A minibinder for a bacterial SET domain-containing protein

The binder covers a lysine-rich surface of this bacterial SET domain-containing protein, made up of several strands, their neighbouring loops and a helix near the C-terminus. The 93-residue minibinder meets it mainly with its first two helices and a loop.

Target sequence: MISNESDARFYVAKSTIKGAGKGLFAKIAIAKGDKLEVLGVLVPAKSLADRCTTYADAYKFRIGKYLLIPTGLGGIANHCDTPNAKKIIKGSRVYLSALRDINKGEEVLYIYGAYAQKRFLKG

Starting binder: SKISEYKLEQMIEDLINEEAIEGKITLSQVAEILSYYGKFSKEEIKKIYEAFSRLVAEHKKKNGGKPVSVDQESPEYQELKKKLKEEILKILQ

Backbone model:
Amino acid sequence: MISNESDARFYVAKSTIKGAGKGLFAKIAIAKGDKLEVLGVLVPAKSLADRCTTYADAYKFRIGKYLLIPTGLGGIANHCDTPNAKKIIKGSRVYLSALRDINKGEEVLYIYGAYAQKRFLKG
Amino acid sequence: SKISEYKLEQMIEDLINEEAIEGKITLSQVAEILSYYGKFSKEEIKKIYEAFSRLVAEHKKKNGGKPVSVDQESPEYQELKKKLKEEILKILQ
Repeated sequence: MISNESDARFYVAKSTIKGAGKGLFAKIAIAKGDKLEVLGVLVPAKSLADRCTTYADAYKFRIGKYLLIPTGLGGIANHCDTPNAKKIIKGSRVYLSALRDINKGEEVLYIYGAYAQKRFLKG
Repeated sequence: SKISEYKLEQMIEDLINEEAIEGKITLSQVAEILSYYGKFSKEEIKKIYEAFSRLVAEHKKKNGGKPVSVDQESPEYQELKKKLKEEILKILQ
């Protein structure tokens, strides 16, 4: 399967979060409640596919017994304790939804789940 | 407040997800998850574990013994999350 994700509302640039590398930014104003789907591949947790993709562990989203391995823009968004977006799980899909209007040029930031925090933020 | 509403909701979602994966979350797993969201006393952690265990057991019994759903759009999920939020806020007050 060839994934062809593009969303003109966003762009990638150096994160405003020190040490986070790249981040996801609003290219246009994003209205409260607007969503970006986190596109990716859904794999069973603790499966061979999970074990073979440890290079992406910090980016995986846990959905019950499954993990979503991001392939697109949603996977690049960084964590902040004072977020402007919220992770929403809807069935087997994950979205980042704006908690308030996000201005052009603002970095999209949400609170990671514990799985991601364990792999990425916990030192 | 000891924890922001955003962090509290994400913490509860993580607890539910771990329960769905493991089938019965342990005190140690609850403590680990809580550690990402704040500094909680041993007494607070124990009370949260006990409330979580009780509410999850009640939830499963009401829903025919099925594993806990992680579908946030389901009424069953929202009811469990609401009860957990109310109980945890009481514990942290």

All structures and outcomes here are computed, with each predicted complex judged at its interface, and none is measured. Mutations are always in the binder. Each mutant is built on and compared with the reference, the best design so far, which is initially the starting binder.

Problem 1. What does K7N+N17D+E73Y do, changing two positions in the first helix and one in the loop?

Solution. Predicted affinity decreases. In the reference, binder K7 and E73 form salt bridges with target D81 and K90, while N17 grazes target R62 and G64. Asparagine and tyrosine remove both charge pairs, but the mutant cannot be placed reliably on the target, so its contacts are unknown and no single mutation can be blamed.

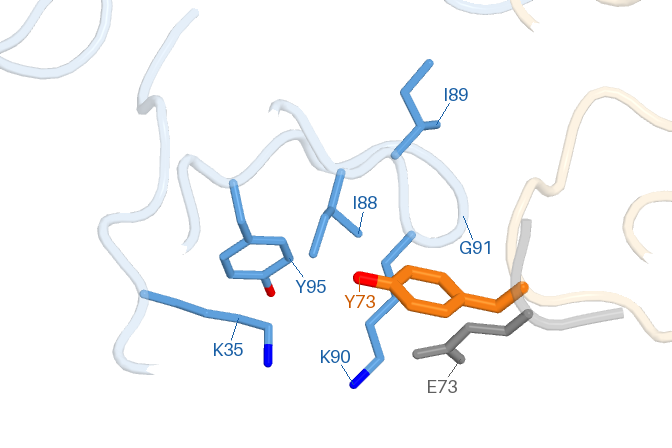
E73Y near target I88, I89 and K90, with the mutant laid onto the reference pose; in close-ups the old side chain is gray, the new one orange and target residues blue. In every panel, a dashed line is a polar contact in that particular model; the discussion ignores those that don't recur across predictions.

Problem 2. How does I33P, a proline in the second helix, fare?

Solution. It is about level by the score. Binder I33 has no consistent target contact, whereas P33 lies against target A114 and Y115. Binder D14 and E18 also reach Y115, but K7 loses its salt bridge and Q10 leaves target I111 and G113. The gains and losses may cancel.

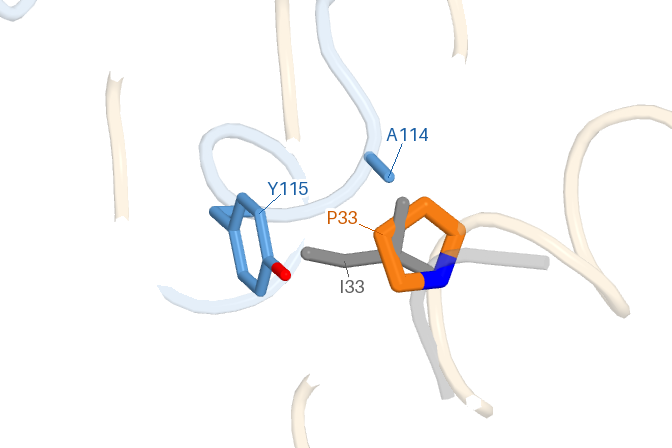
I33P beside target A114 and Y115, with the old binder laid onto the new pose.

Problem 3. What follows from reversing a charge in the second helix with E32K?

Solution. Predicted affinity hardly changes. Binder E32 pairs with target K118, and K32 puts a positive charge near that same lysine. Since even a reversal is tolerated, this salt bridge probably contributes little.

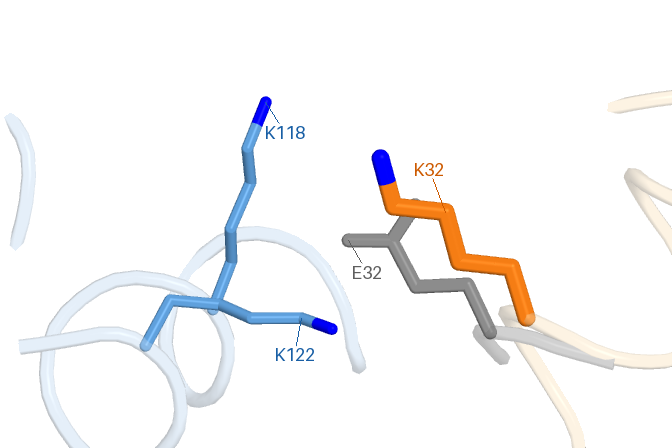
E32K with target K118 and K122.

Problem 4. How does K7P+E18K+E73L compare with the reference?

Solution. It is inferior by the score. Proline and leucine cannot keep the salt bridges from binder K7 to target D81 and from E73 to target K90, and E18 has no stable contact to lose. Proline may disturb the first helix, and K18 adds positive charge near a basic surface, but with no dependable model of the complex these remain guesses.

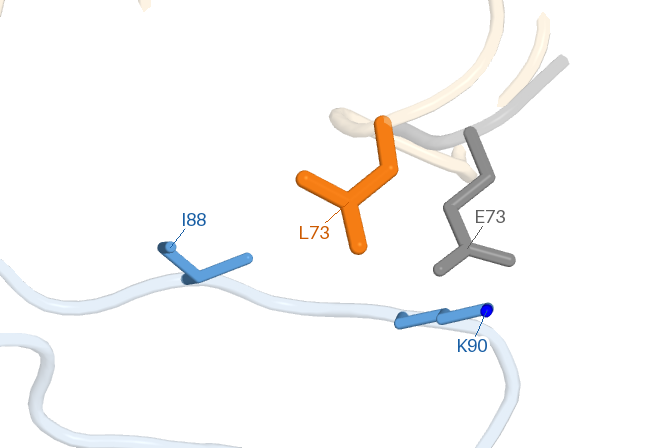
E73L with target I88 and K90.

Problem 5. What happens when Y36L trims a ring from the second helix?

Solution. Little changes in predicted affinity. Binder Y36 rests against target A114, Q117, K118 and K122, and leucine keeps all but K122. Binder Y37 meanwhile trades its hydrogen bond to the A114 backbone for one to Q117. A smaller hydrophobic side chain seems sufficient to cover this part of the target helix.

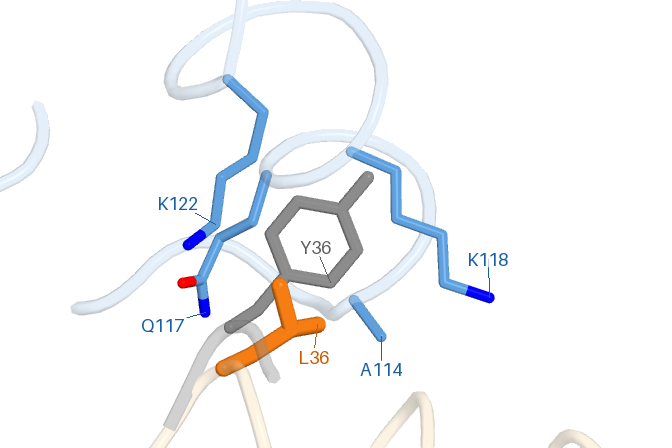
Y36L against target A114, Q117, K118 and K122.

Problem 6. What is the effect of K7Y in the first helix?

Solution. The mutant roughly ties with the reference. The salt bridge from binder K7 to target D81 gives way to a ring lying on D81 and I111, and binder D71 gains a hydrogen bond to the target G91 backbone. Packing can apparently stand in for the charge pair.

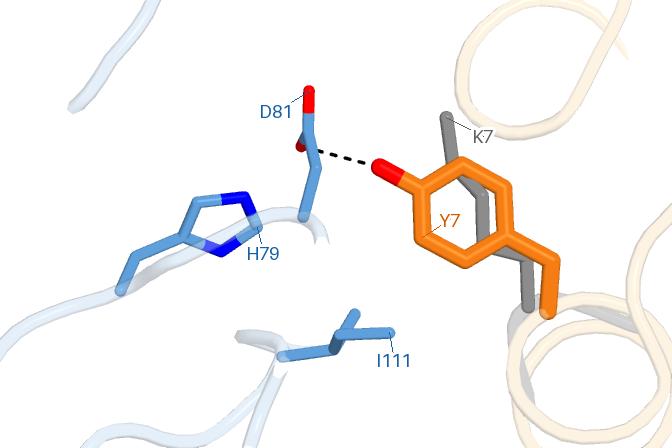
K7Y with target H79, D81 and I111.

Problem 7. What does the charge reversal E73K do in the loop?

Solution. No appreciable change in affinity is expected. Binder E73 lies along target K90 and pairs with its charge, while K73 finds no lasting contact. The interface therefore seems not to depend on this pair.

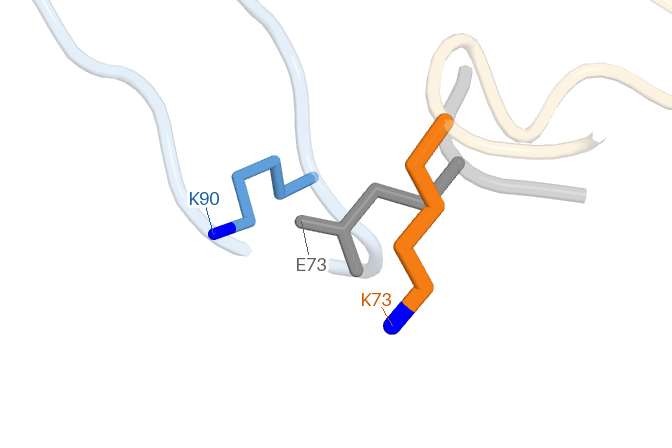
E73K near target K90.

Problem 8. How does the uncharged replacement E73M fare?

Solution. It is comparable by the score. Methionine loses the salt bridge but still touches target K90, whose long hydrocarbon stem suits a flexible nonpolar neighbour. Again the charge at binder position 73 looks dispensable.

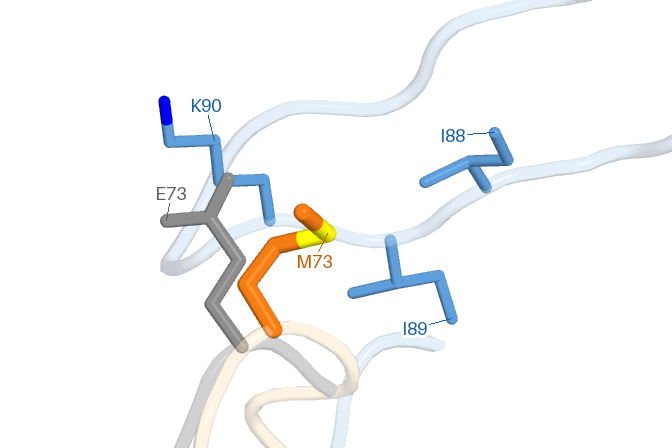
E73M with target I88, I89 and K90.

Problem 9. What results from K7W+D71E+E73D, which adds a large ring to the first helix and swaps two loop acids?

Solution. The combination is expected to reduce affinity. Tryptophan removes the charge binder K7 offers target D81, glutamate lengthens a residue that only brushes target G91, and aspartate shortens the partner of target K90. The mutant's placement is too uncertain to reveal new contacts. Other substitutions at 7 and 73 are tolerated singly, so the cause could be tryptophan's bulk, D71E or the combination.

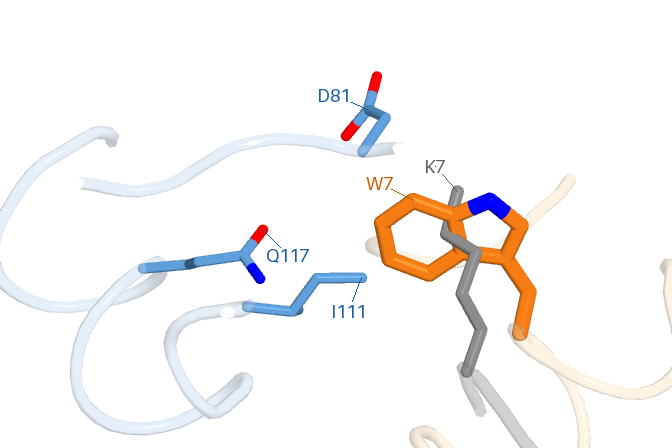
K7W with target D81, I111 and Q117.

Problem 10. Does shortening an acid in the first helix with E22D matter?

Solution. Predicted affinity stays about the same. Binder E22 forms a salt bridge with target K46, which the shorter aspartate does not keep. Binder Y6 and N17 gain hydrogen bonds to the backbone of target A85 and R62, perhaps offsetting this and the contacts lost by K7 and Q10.

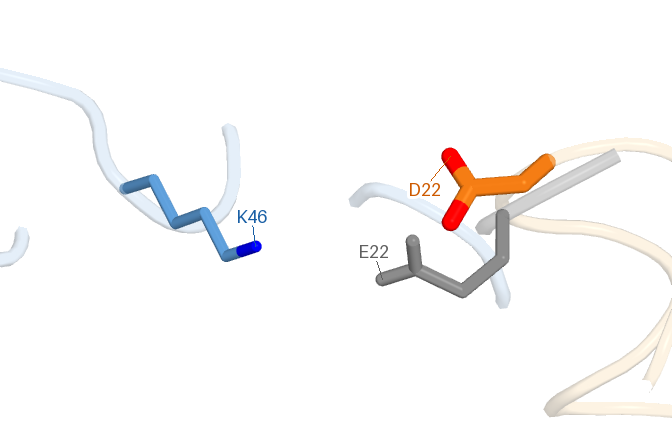
E22D near target K46.

Problem 11. What about the same shortening in the second helix, E32D?

Solution. The score is essentially unmoved. Aspartate gives up the salt bridge to target K118 and finds no regular partner. Together with E32K, this suggests that binder position 32 is permissive.

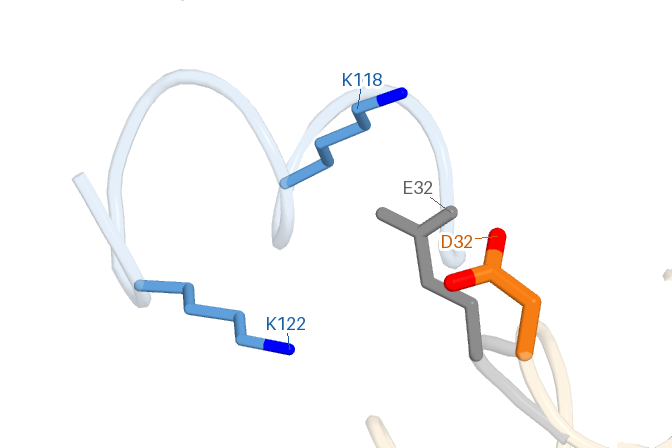
E32D near target K118 and K122.

Problem 12. How does E73R compare?

Solution. It is neither superior nor inferior by the score. Arginine lies against target K90 but cannot form glutamate's salt bridge. Binder Q10 gains a hydrogen bond to the target I111 backbone, while K7 and Y37 lose polar contacts. With lysine, methionine and arginine all tolerated, position 73 appears undemanding, and the starting binder remains the reference.

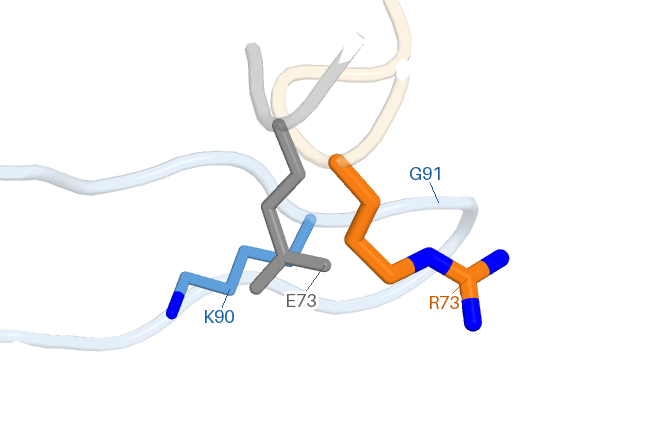
E73R with target K90 and G91.

Problem 13. What happens when I21E puts an acid in place of a hydrophobic residue in the first helix?

Solution. Predicted affinity increases greatly. Binder I21 rests on target R62 and G64, whereas E21 forms salt bridges with K46 and R62 and lies against R62 and K65. Binder E13 also gains a salt bridge with target K87 and contact with I89, and N17 settles onto R62. A long polar side chain plausibly suits this charged patch better than isoleucine, and some of the gain may come from the helix seating better. This mutant becomes the reference.

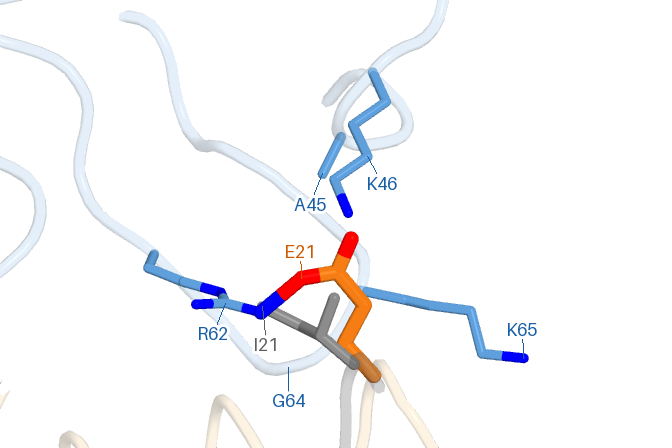
I21E among target K46, R62, G64 and K65.

Problem 14. What does E18Q do, exchanging an acid for its amide one turn away?

Solution. It is expected to reduce affinity sharply. In the current reference, binder E18 forms a salt bridge with target R62, which glutamine only skims. Binder E13 also loses its bridge to target K87, and Q10 leaves Y112 and G113. Since the two side chains are nearly the same size, the charge probably helps hold the helix in place.

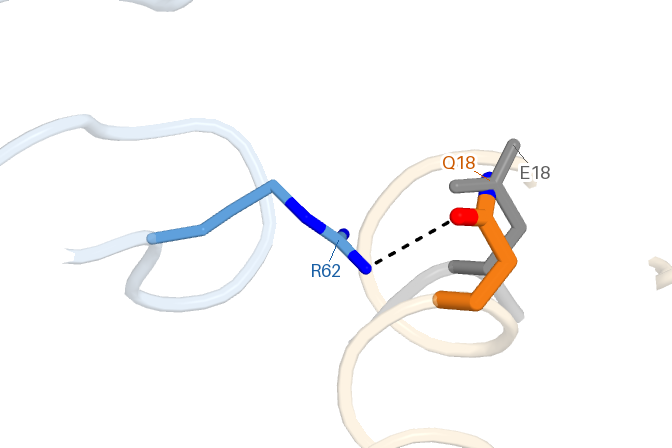
E18Q beside target R62.

Problem 15. How does the charge reversal K81E in the fourth helix fare?

Solution. It is superior by the score. Binder K81 has no persistent contact in the reference, and E81 makes only marginal contact with target K86. Binder E9 gains packing on K86, while V70 leaves target G64. These small shifts explain little, though an acid may be electrostatically more comfortable near that lysine. K81E is carried forward with I21E.

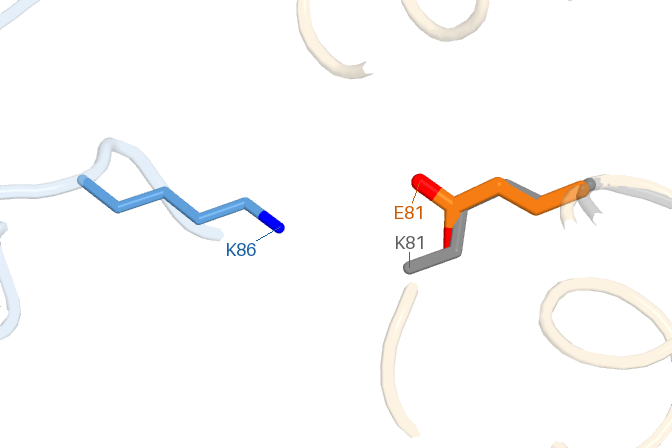
Binder K81E near target K86.

Problem 16. What is the outcome of Y6L+K7H+E21R, all in the first helix?

Solution. Together they are expected to enhance affinity. Binder L6 covers target P83 and L99 as tyrosine does. H7 keeps lysine's packing on target D81 and I111, with a hydrogen bond to D81 replacing the salt bridge. R21 still lies on target R62 but exchanges its salt bridges for like charges near K46 and R62, and binder N17 gains a hydrogen bond to the R62 backbone. The contacts do not readily explain the gain, and no mutation can be credited alone, but an acid at 21 is evidently not essential here. All three enter the reference.

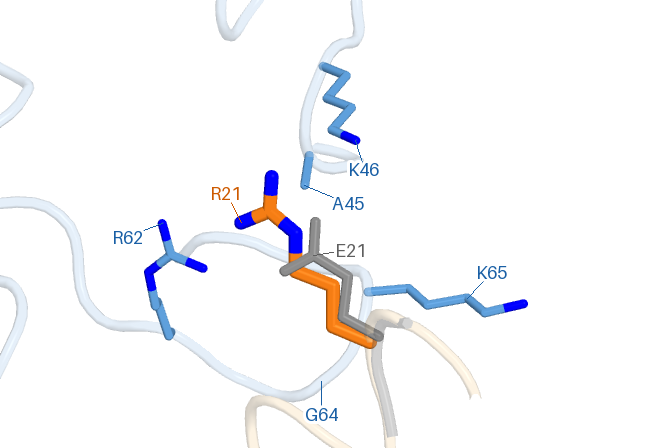
E21R among target K46, R62, G64 and K65.

Problem 17. What does removing a hydroxyl from the second helix with Y37F do?

Solution. Predicted affinity holds steady. Binder Y37 hydrogen-bonds to the backbone of target A114, and phenylalanine rests on that residue instead. The ring seems to be enough, and the reference keeps its tyrosine.

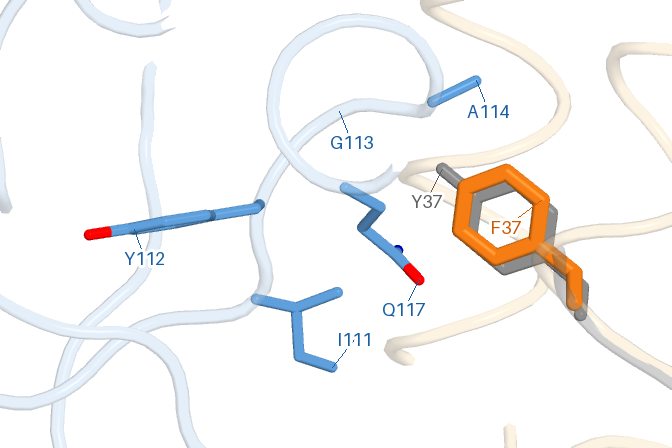
Y37F with target G113, A114 and Q117.

Problem 18. How does E13W+D14Y+Q72I fare, with two rings in the first helix and a branched residue in the loop?

Solution. It is far inferior by the score. In the reference, binder E13 pairs with target K87, D14 hydrogen-bonds to the A114 backbone, and Q72 lies along I88 and I89, hydrogen-bonding to the I89 backbone. The mutant yields no trustworthy binding arrangement. Bulky or nonpolar replacements probably disrupt these polar contacts, though their separate effects are unknown.

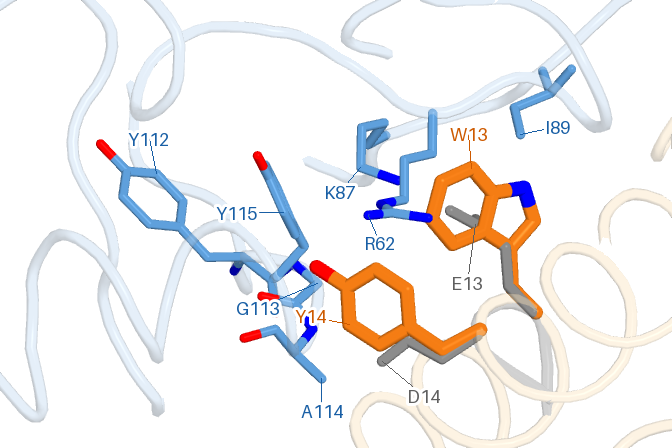
D14Y and E13W near target K87, I89, G113 and A114, with the mutant laid onto the reference pose.

Problem 19. What is the effect of Q10I in the first helix?

Solution. Predicted affinity decreases steeply. Binder Q10 stretches across target I111, Y112 and G113, but isoleucine reaches only I111. Binder H7 also loses target D81 and E9 stops packing on K86, although L6 gains contacts. The shorter, branched side chain probably fits this loop poorly and shifts the helix, so Q10 stays.

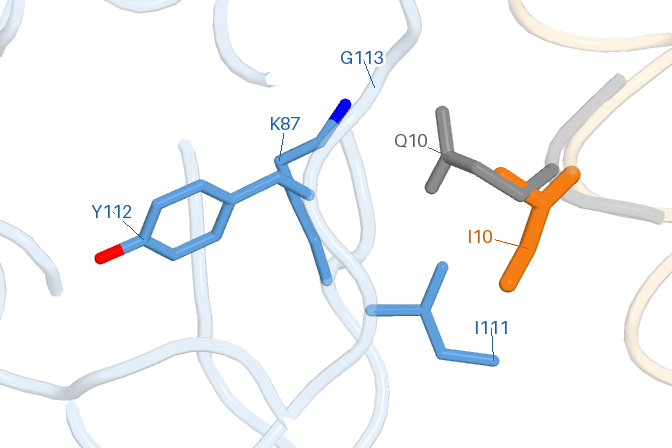
Q10I with target K87, I111, Y112 and G113.

The best design overall is the mutant from Problem 16, which differs from the start by Y6L+K7H+I21R+K81E. It is far superior to the starting binder by the score, and its interface is predicted with confidence.

Final binder: SKISELHLEQMIEDLINEEAREGKITLSQVAEILSYYGKFSKEEIKKIYEAFSRLVAEHKKKNGGKPVSVDQESPEYQELEKKLKEEILKILQ

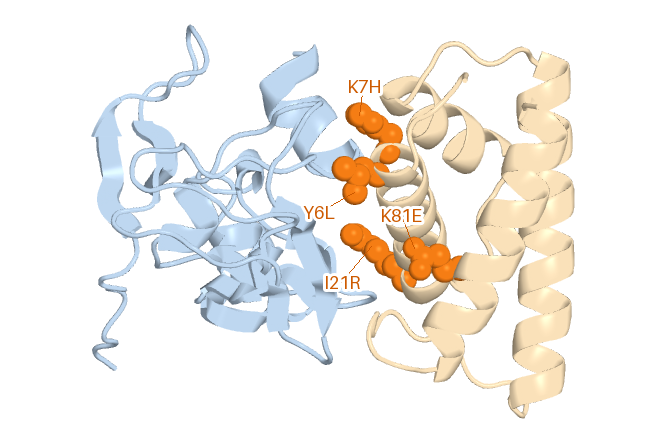
The final complex, with the target pale blue, the binder pale orange and the side chains that differ from the start as orange spheres.

The predictions favor a binder whose first helix carries the interface with mostly polar side chains. The clearest preferences are glutamine at 10 along target I111 to G113 and an acid at 18 facing target R62. Position 21 appears to suit a long polar residue: glutamate is much superior to isoleucine, and arginine is supported only alongside L6 on target P83 and L99 and H7 on D81. An acid is also favored at binder position 81, near target K86.

Binder E13, D14 and Q72, which meet target K87, A114 and I89, are best kept polar, although they are tested only together. Positions 22, 32 and 73 can each give up a salt bridge at little predicted cost, while 36 and 37 accept leucine and phenylalanine against the target helix. The predictions advise against neutralizing 18, putting isoleucine at 10, making 13, 14 and 72 bulky or nonpolar together, and assuming that positions tolerant singly, such as 7 and 73, can be changed freely in combination with others.